The target is Cas4, a CRISPR-associated exonuclease from Gammaproteobacteria; the sequence used here may cover only one domain of it. The binding site spans strands, loops and parts of helices, and mixes charged side chains with nonpolar patches.

Target sequence: MSVPASLIRQYCFCPRIPYFQHIIGIKAPTPLWVQQGLDFHQRARILSKSRTLKRYNCSEGSIMFDVKLKSKVDQIHGIADALIFTEDEIIVVEFKLSCRRPTRGQKQQLAAYALCAELQYRKPVSKGYISYESSGKAHFVKLDNKLKADVGKTVGAIIQMEDNQLIPDTAASSEQCGQCEYLNFCNDR

Starting minibinder, 67 residues: GLSPRERLEEFLLFLGDMYDMFRETVKDFRFHFADKGGSDEESGAAYQRILASYLAGVRAKIEEYLQ

Backbone model:
Amino acid sequence: MSVPASLIRQYCFCPRIPYFQHIIGIKAPTPLWVQQGLDFHQRARILSKSRTLKRYNCSEGSIMFDVKLKSKVDQIHGIADALIFTEDEIIVVEFKLSCRRPTRGQKQQLAAYALCAELQYRKPVSKGYISYESSGKAHFVKLDNKLKADVGKTVGAIIQMEDNQLIPDTAASSEQCGQCEYLNFCNDR
Amino acid sequence: GLSPRERLEEFLLFLGDMYDMFRETVKDFRFHFADKGGSDEESGAAYQRILASYLAGVRAKIEEYLQ
């Protein structure tokens, strides 16, 4: 069993989010508009243009989009928005429409992809970026061993929660619940 | 409260959050669909529920903003 990297991010905000997704978790077919994005991924282009790579502090490399990642060792899976392959390393990039500052959960999500990519491609992954589509800015995240260890702890907690099949107590205060991105799906009054 | 500009910016930020969340949800289903080779009817119904939930959320937020 493996945990989607997106669930790691959501768990860091509110542990009840993974519980509700588990209840709703019916697999869906790839719809036409998702298939169009999948077709773009299958035609992954190699970008050597310095202007695009300069955003991520790279002079050379190739970029792949919508990269399927899996790690049985770390029990993580997911689709990374982009990976940049350089001679010595891989850089993880996630695109966001919202301009909110990176959260602890988003940093763990990048590190989760890093763990998978390190195993899958046998290259070190120590750098990540949140790329803000609205502003064109990219926010650097150092994917160090502490952050990678935190991912392991989060994965373990999610797996334990699924094994117990109990609704966790919300760790969120009334203020944090007011900021919950799943507000319309949470029944906690 | 918020000025009209601040209200608009907060509204747009929230819609961006909802879109980002929807994208992540679809990526999770896309991952599993590729692995299973799934049943078209069951998978289509699940996707339609996810899409309907997202659109209902967007509609509710638009209605809230217009009040």
């Amino acid at each position: 069993m493996s945990v989607p990297a997106s669930l790691i991010r959501q768990y860091c905000f509110c542990p009840r989010i993974p519980y509700f997704q588990h209840i709703i978790g019916i697999k869906a077919p790839t719809p036409l508009w998702v298939q169009q994005g999948l077709d773009f991924h299958q035609r992954a282009r190699i970008l050597s243009k310095s202007r695009t790579l300069k955003r991520y502090n790279c002079s050379e490399g190739s970029i792949m989009f919508d990269v399927k990642l899996k790690s049985k060792v770390d029990q993580i899976h997911g689709i990374a928005d982009a990976l940049i392959f350089t001679e010595d390393e891989i850089i993880v990039v996630e695109f966001k429409l919202s301009c909110r500052r990176p959260t602890r959960g988003q940093k763990q999500q990048l590190a989760a992809y890093a763990l998978c990519a390190e195993l899958q491609y046998r290259k070190p992954v120590s750098k990540g970026y949140i790329s803000y589509e609205s502003s064109g800015k990219a926010h650097f995240v150092k994917l160090d061993n502490k952050l990678k260890a935190d991912v392991g702890k989060t994965v373990g907690a999610i797996i334990q929660m699924e094994d117990n099949q109990l609704i966790p107590d919300t760790a969120a205060s009334s203020e944090q619940c007011g900021q919950c991105e799943y507000l319309n799906f949470c029944n906690d009054r | 409260g918020l000025s009209p500009r601040e209200r608009l910016e907060e509204f747009l930020l929230f819609l961006g959050d909802m879109y980002d969340m929807f994208r992540e949800t679809v990526k999770d289903f896309r991952f599993h669909f590729a692995d299973k080779g799934g049943s078209d009817e069951e998978s289509g119904a699940a996707y339609q529920r996810i899409l309907a939930s997202y659109l209902a959320g967007v509609r509710a937020k638009i209605e809230e903003y217009l009040q």

The binder's first helix supplies most of the starting contacts, reaching from target Arg100 at one end of the site to target Lys68 at the other, while its second helix touches more lightly. All structures and effects on binding described here come from computational prediction, not from experiment. Each trial makes substitutions in the running best, initially the starting binder, and is judged against it.

## Trial 1: Asp20Glu/Phe31Asp

Asp20Glu/Phe31Asp is predicted to be strongly deleterious. In the first helix, binder Asp20 forms a salt bridge with target Lys96 and hydrogen bonds to the backbone of target Leu97 and Ser98. Binder Phe31 lies against target Lys68, Lys70 and His77 through Ile79. The variant cannot be placed reliably on the target. Lengthening the acid or replacing the ring with a charge could each be responsible.

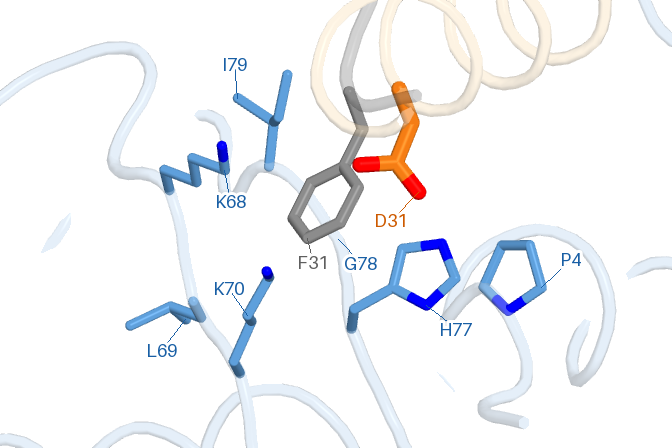
Phe31Asp, with the old side chain in gray, the new one in orange, and target residues including Lys68, His77 and Ile79 in blue. These views use one predicted model apiece and draw its polar contacts as dashes; only those that persist from model to model count as bonds in the text.

## Trial 2: Lys36Glu/Tyr47Leu

Lys36Glu/Tyr47Leu is predicted to be neutral and is not kept. Binder Lys36 only grazes target Lys27, and glutamate finds no lasting partner. On the second helix, binder Tyr47 rests on target Trp33, whereas leucine meets target Pro31 and Val34, so one nonpolar contact may stand in for another.

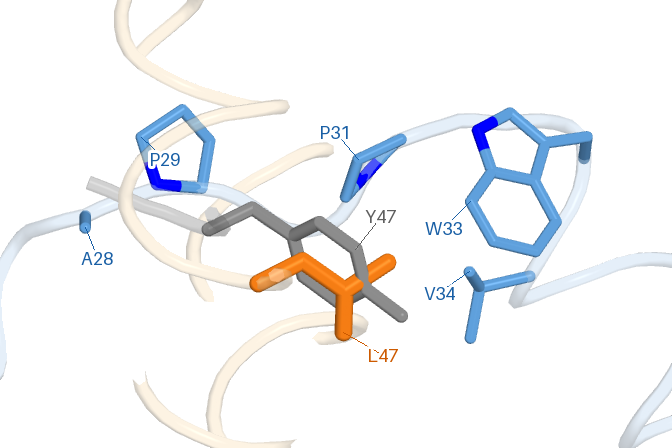
Tyr47Leu beside target Pro31, Trp33 and Val34.

## Trial 3: Ala46Ile

Ala46Ile ties with the running best in silico, so alanine stays. On the binder's second helix, Ala46 scarcely reaches target Ala28, while the larger isoleucine packs against target Ile26. Binder Glu24 also gains salt bridges to target Arg9 and Lys96. The contacts do not explain why these additions bring no advantage.

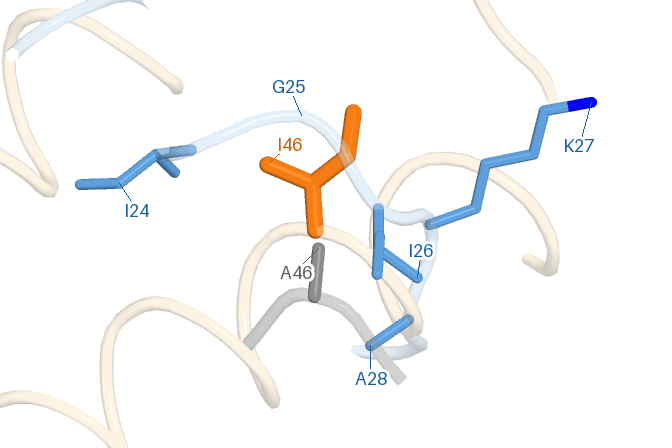
Ala46Ile near target Ile26, Lys27 and Ala28.

## Trial 4: Asp35Leu

Asp35Leu is expected to leave affinity about the same and is set aside. Binder Asp35 pairs with target Lys68, whereas leucine merely brushes target Lys70. The binder shifts, and its His32 loses a hydrogen bond to target His77. Neither polar interaction at this end of the first helix appears essential.

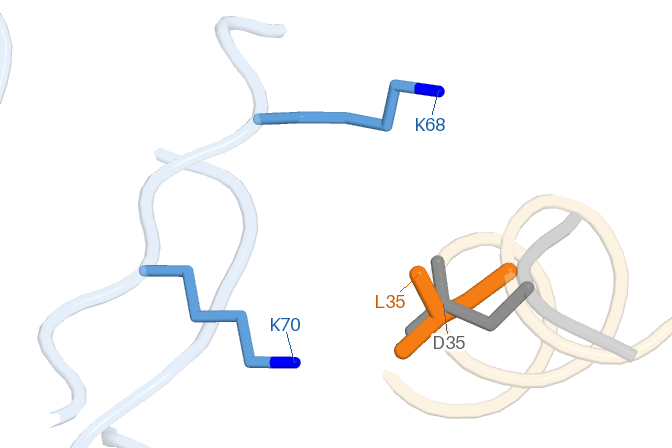
Asp35Leu with target Lys68 and Lys70.

## Trial 5: Ser43Arg

Ser43Arg is level with the running best by the score and is not adopted. Ser43, on the binder's second helix, sits against target Pro29. Arginine only skims target Ala28 and Pro29, which offer its charge no acidic partner.

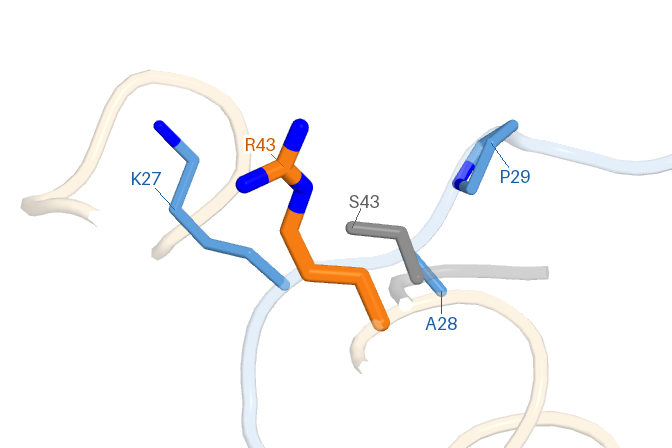
Ser43Arg next to target Lys27, Ala28 and Pro29.

## Trial 6: Leu13Asn

For Leu13Asn the prediction is neutral, and leucine remains. Early in the first helix, binder Leu13 leans on target Ser98, Cys99 and Arg100. Asparagine keeps the Arg100 contact and hydrogen bonds to the backbone of target Cys99, which may offset the lost packing.

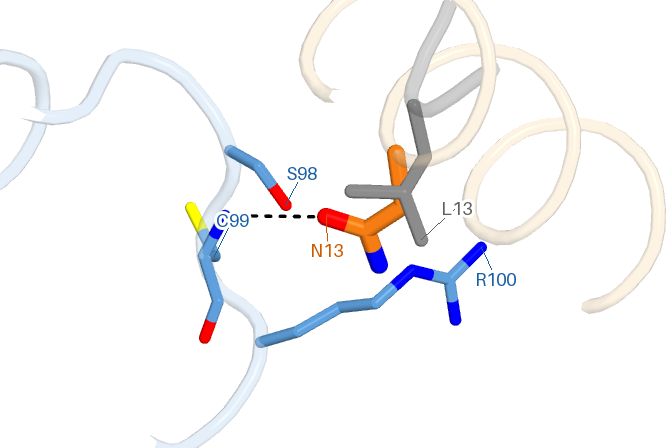
Leu13Asn alongside target Ser98, Cys99 and Arg100.

## Trial 7: Met21Val/Phe33Ile

Met21Val/Phe33Ile performs about as well as the running best in silico and is not retained. Binder Met21 contacts target Glu181, Tyr182 and Phe185, while the shorter valine hardly reaches Tyr182. Isoleucine preserves the contacts of binder Phe33 with target Pro29 and Thr30. The methionine's packing seems dispensable, although the two substitutions could mask each other.

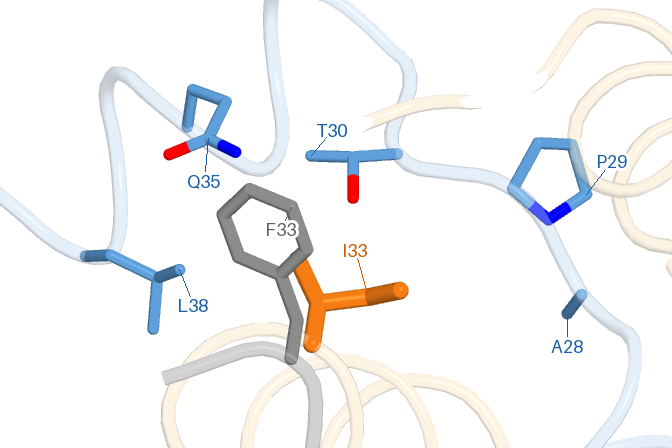
Phe33Ile near target Pro29 and Thr30.

## Trial 8: Phe29Met

Phe29Met is expected to enhance affinity and becomes the running best. In the first helix, binder Phe29 lies on target Ile26 and Ala28; methionine instead meets target Pro31 as the binder repositions. Binder Glu24 gains a salt bridge to target Arg9 and moves away from the like charge of target Asp81, while binder His32 lets go of target His77. The flexible side chain may allow a better fit for the whole helix.

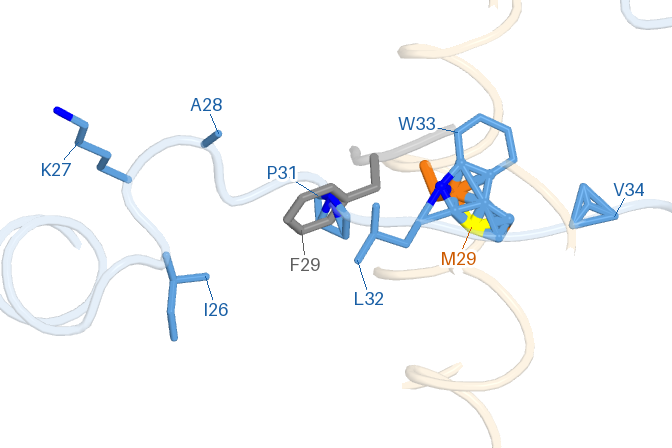
Phe29Met among target Ile26, Ala28, Pro31 and Val34.

## Trial 9: Arg23Glu

Arg23Glu is far inferior by the score. Midway along the first helix, binder Arg23 forms a salt bridge with target Asp81 and a hydrogen bond to the backbone of target Phe95. No dependable binding position emerges for the variant. Glutamate cannot donate that hydrogen bond and would probably be repelled by the target's aspartate.

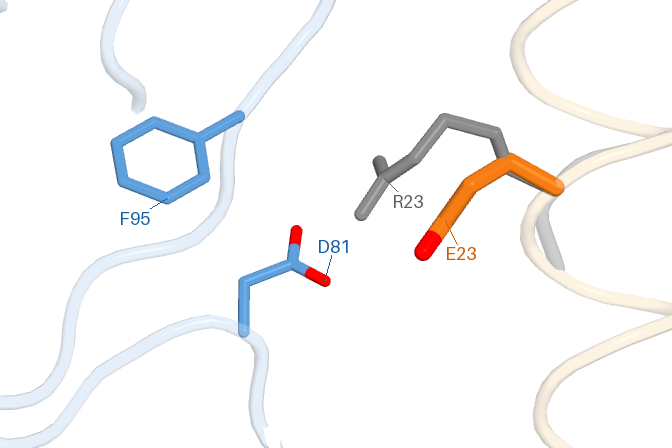
Arg23Glu laid onto the earlier design's pose, with target Asp81 and Phe95.

## Trial 10: Ile50Leu

Ile50Leu makes no clear difference to predicted affinity, and the running best stands. Ile50, on the binder's second helix, touches target Pro31. With leucine the binder shifts and this position has no consistent target contact, suggesting that the original one contributes little.

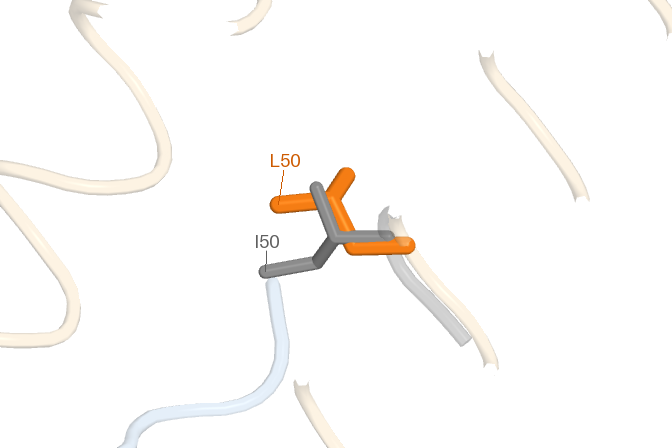
Ile50Leu, with the old binder laid onto the new pose and no target residue close enough to draw.

## Trial 11: Arg23Leu

Arg23Leu is expected to reduce affinity sharply. Leucine can reproduce neither the salt bridge from binder Arg23 to target Asp81 nor its hydrogen bond to target Phe95, and the variant's placement is uncertain. Since an uncharged replacement also fares badly, losing arginine's interactions seems enough to do the damage, even without repulsion.

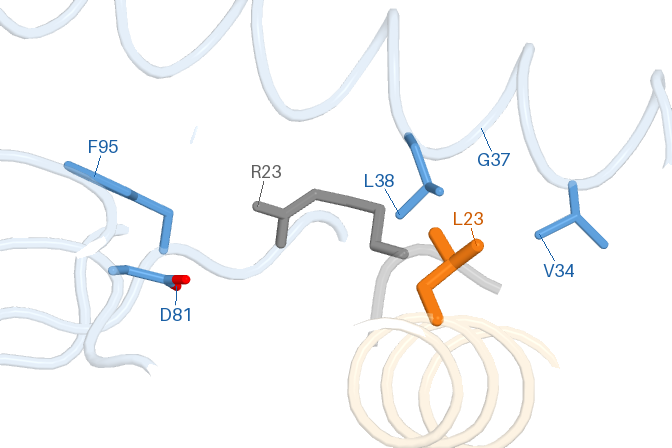
Arg23Leu with target Leu38, Asp81 and Phe95.

## Trial 12: Phe31Tyr/Ser43Gln

Phe31Tyr/Ser43Gln outperforms the running best in silico, and both substitutions are carried forward with Phe29Met. Tyrosine keeps the binder's ring against target Lys68, His77, Gly78 and Ile79, giving up target Lys70. Binder Ser43, by now resting on target Trp33, becomes a glutamine in light contact with target Trp33, Val34 and Gln35. The binder also shifts. These contacts offer no clear explanation, and neither substitution can be credited alone.

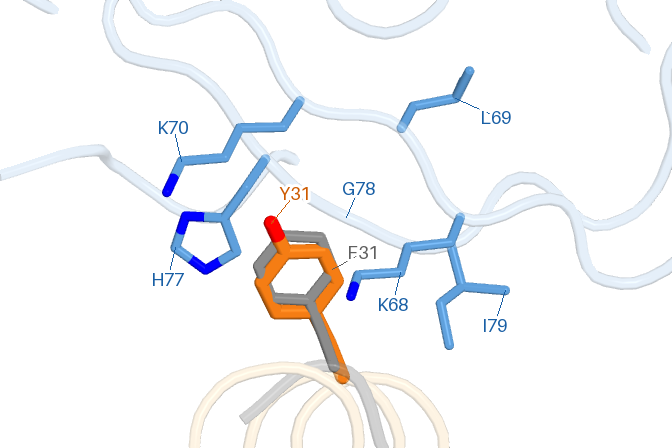
Phe31Tyr beside target Lys68, Lys70, His77 and Ile79.

## Trial 13: Asp20Glu

On its own, Asp20Glu underperforms by a wide margin in silico. Binder Asp20 nestles against target Lys96 and Leu97 and hydrogen bonds to the backbone of target Leu97 and Ser98. Glutamate preserves the charge, yet yields no trustworthy complex. Backbone hydrogen bonds demand precise geometry, so one extra methylene is probably too much. This substitution may also suffice to explain Trial 1.

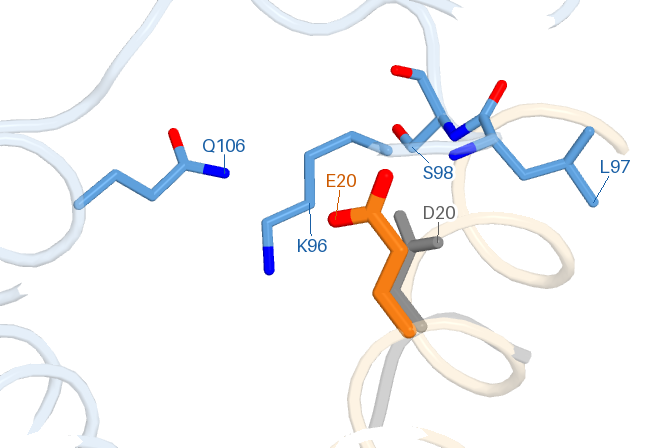
Asp20Glu laid onto the earlier design's pose, near target Lys96, Leu97 and Ser98.

## Trial 14: Glu24His

Glu24His is predicted to be highly deleterious. Although close to acidic target Glu94, binder Glu24 touches target Ser6, pairs with target Arg9 and hydrogen bonds to target Gln109. With histidine, the binder has no well-defined position. A shorter, bulkier and mostly uncharged side chain presumably cannot maintain this polar network.

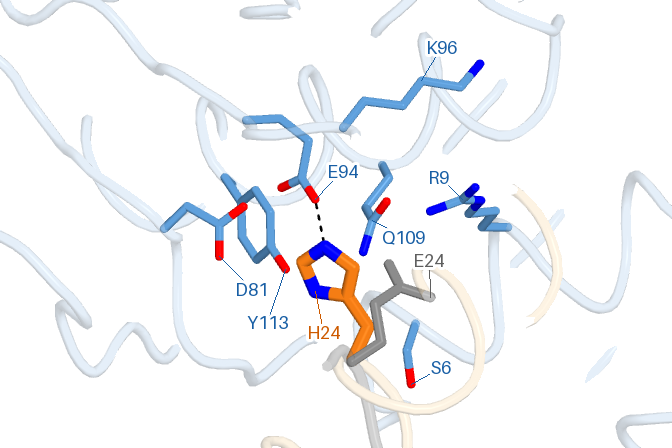
Glu24His surrounded by target Ser6, Arg9, Glu94 and Gln109.

## Trial 15: Ala46Leu

Ala46Leu comes out even by the score and is not kept. Binder Ala46 now sits against target Pro31 and Leu32, while leucine makes only glancing contact with target Val34. As with isoleucine earlier, extra nonpolar bulk here appears to add nothing.

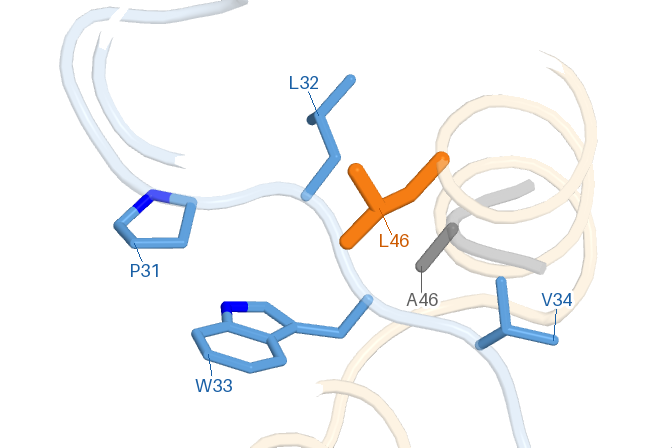
Ala46Leu near target Pro31, Leu32 and Val34.

## Trial 16: Thr25Pro

Thr25Pro is expected to reduce affinity greatly. Binder Thr25 only brushes target Pro29, and proline is just as marginal at target Gln10. The binder shifts, and its Met21 leaves target Glu181. The likelier cause is internal: proline lacks a backbone amide hydrogen and may distort the first helix amid its main contact residues.

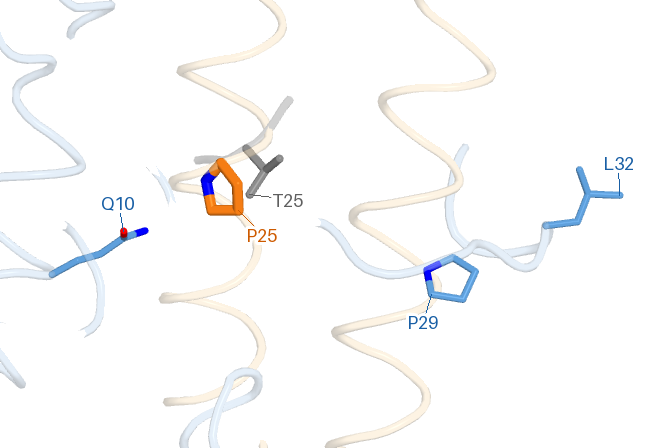
Thr25Pro with target Gln10, Pro29 and Leu32.

## Trial 17: Met21Glu

Met21Glu is predicted to be beneficial and joins the running best. Binder Met21 lies against target Glu181, whereas glutamate forms a salt bridge with target Arg9 and a hydrogen bond with target Gln10. These polar partners plausibly suit an acid better than methionine or valine. The gain comes even though binder Glu24 loses contact with target Ser6 and approaches acidic target Asp81.

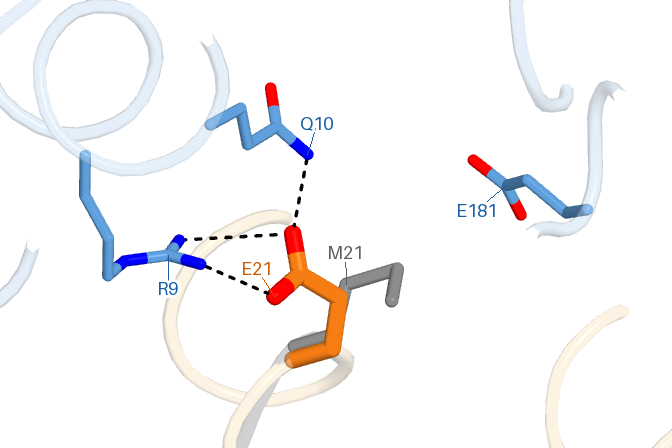
Met21Glu with target Arg9, Gln10 and Glu181.

## The overall best design

The best design carries Met21Glu/Phe29Met/Phe31Tyr/Ser43Gln. It is far superior to the start by the score, and its interface is predicted with confidence.

Final sequence: GLSPRERLEEFLLFLGDMYDEFRETVKDMRYHFADKGGSDEEQGAAYQRILASYLAGVRAKIEEYLQ

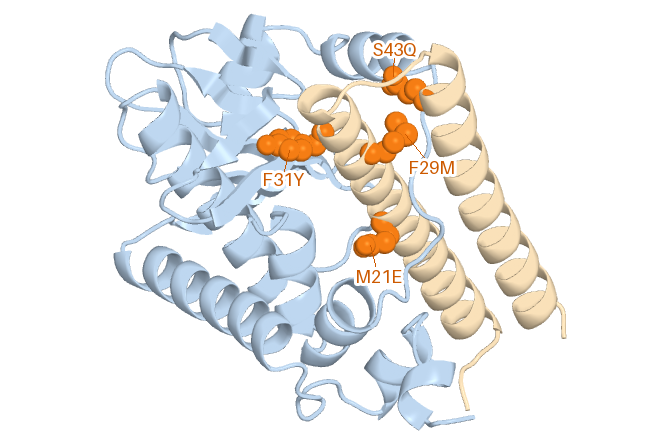
The final complex, with the target in pale blue, the binder in pale orange and side chains that differ from the start as orange spheres.

## What this target wants from a binder

The predictions favor an unbroken first helix with a closely matched polar center. Binder position 20 calls for a short aspartate against the backbone of target Leu97 and Ser98, position 23 for arginine facing target Asp81, and position 24 for glutamate reaching target Gln109. Glutamate is also preferred at binder position 21, beside target Arg9 and Gln10. Binder Glu10, Asp17, Lys27 and Arg30 add modelled salt bridges, though no trial tests them.

Farther along the binder, the predictions favor flexible methionine at position 29 and retain an aromatic ring at 31, over target His77 through Ile79. Tyrosine there is supported only together with glutamine at 43. Binder positions 13, 33, 35, 36, 46, 47 and 50 tolerate the replacements tried, without gain. The changes to avoid, by these predictions, are lengthening binder Asp20, removing the positive charge of Arg23, exchanging Glu24 for histidine and putting proline in the middle of the first helix.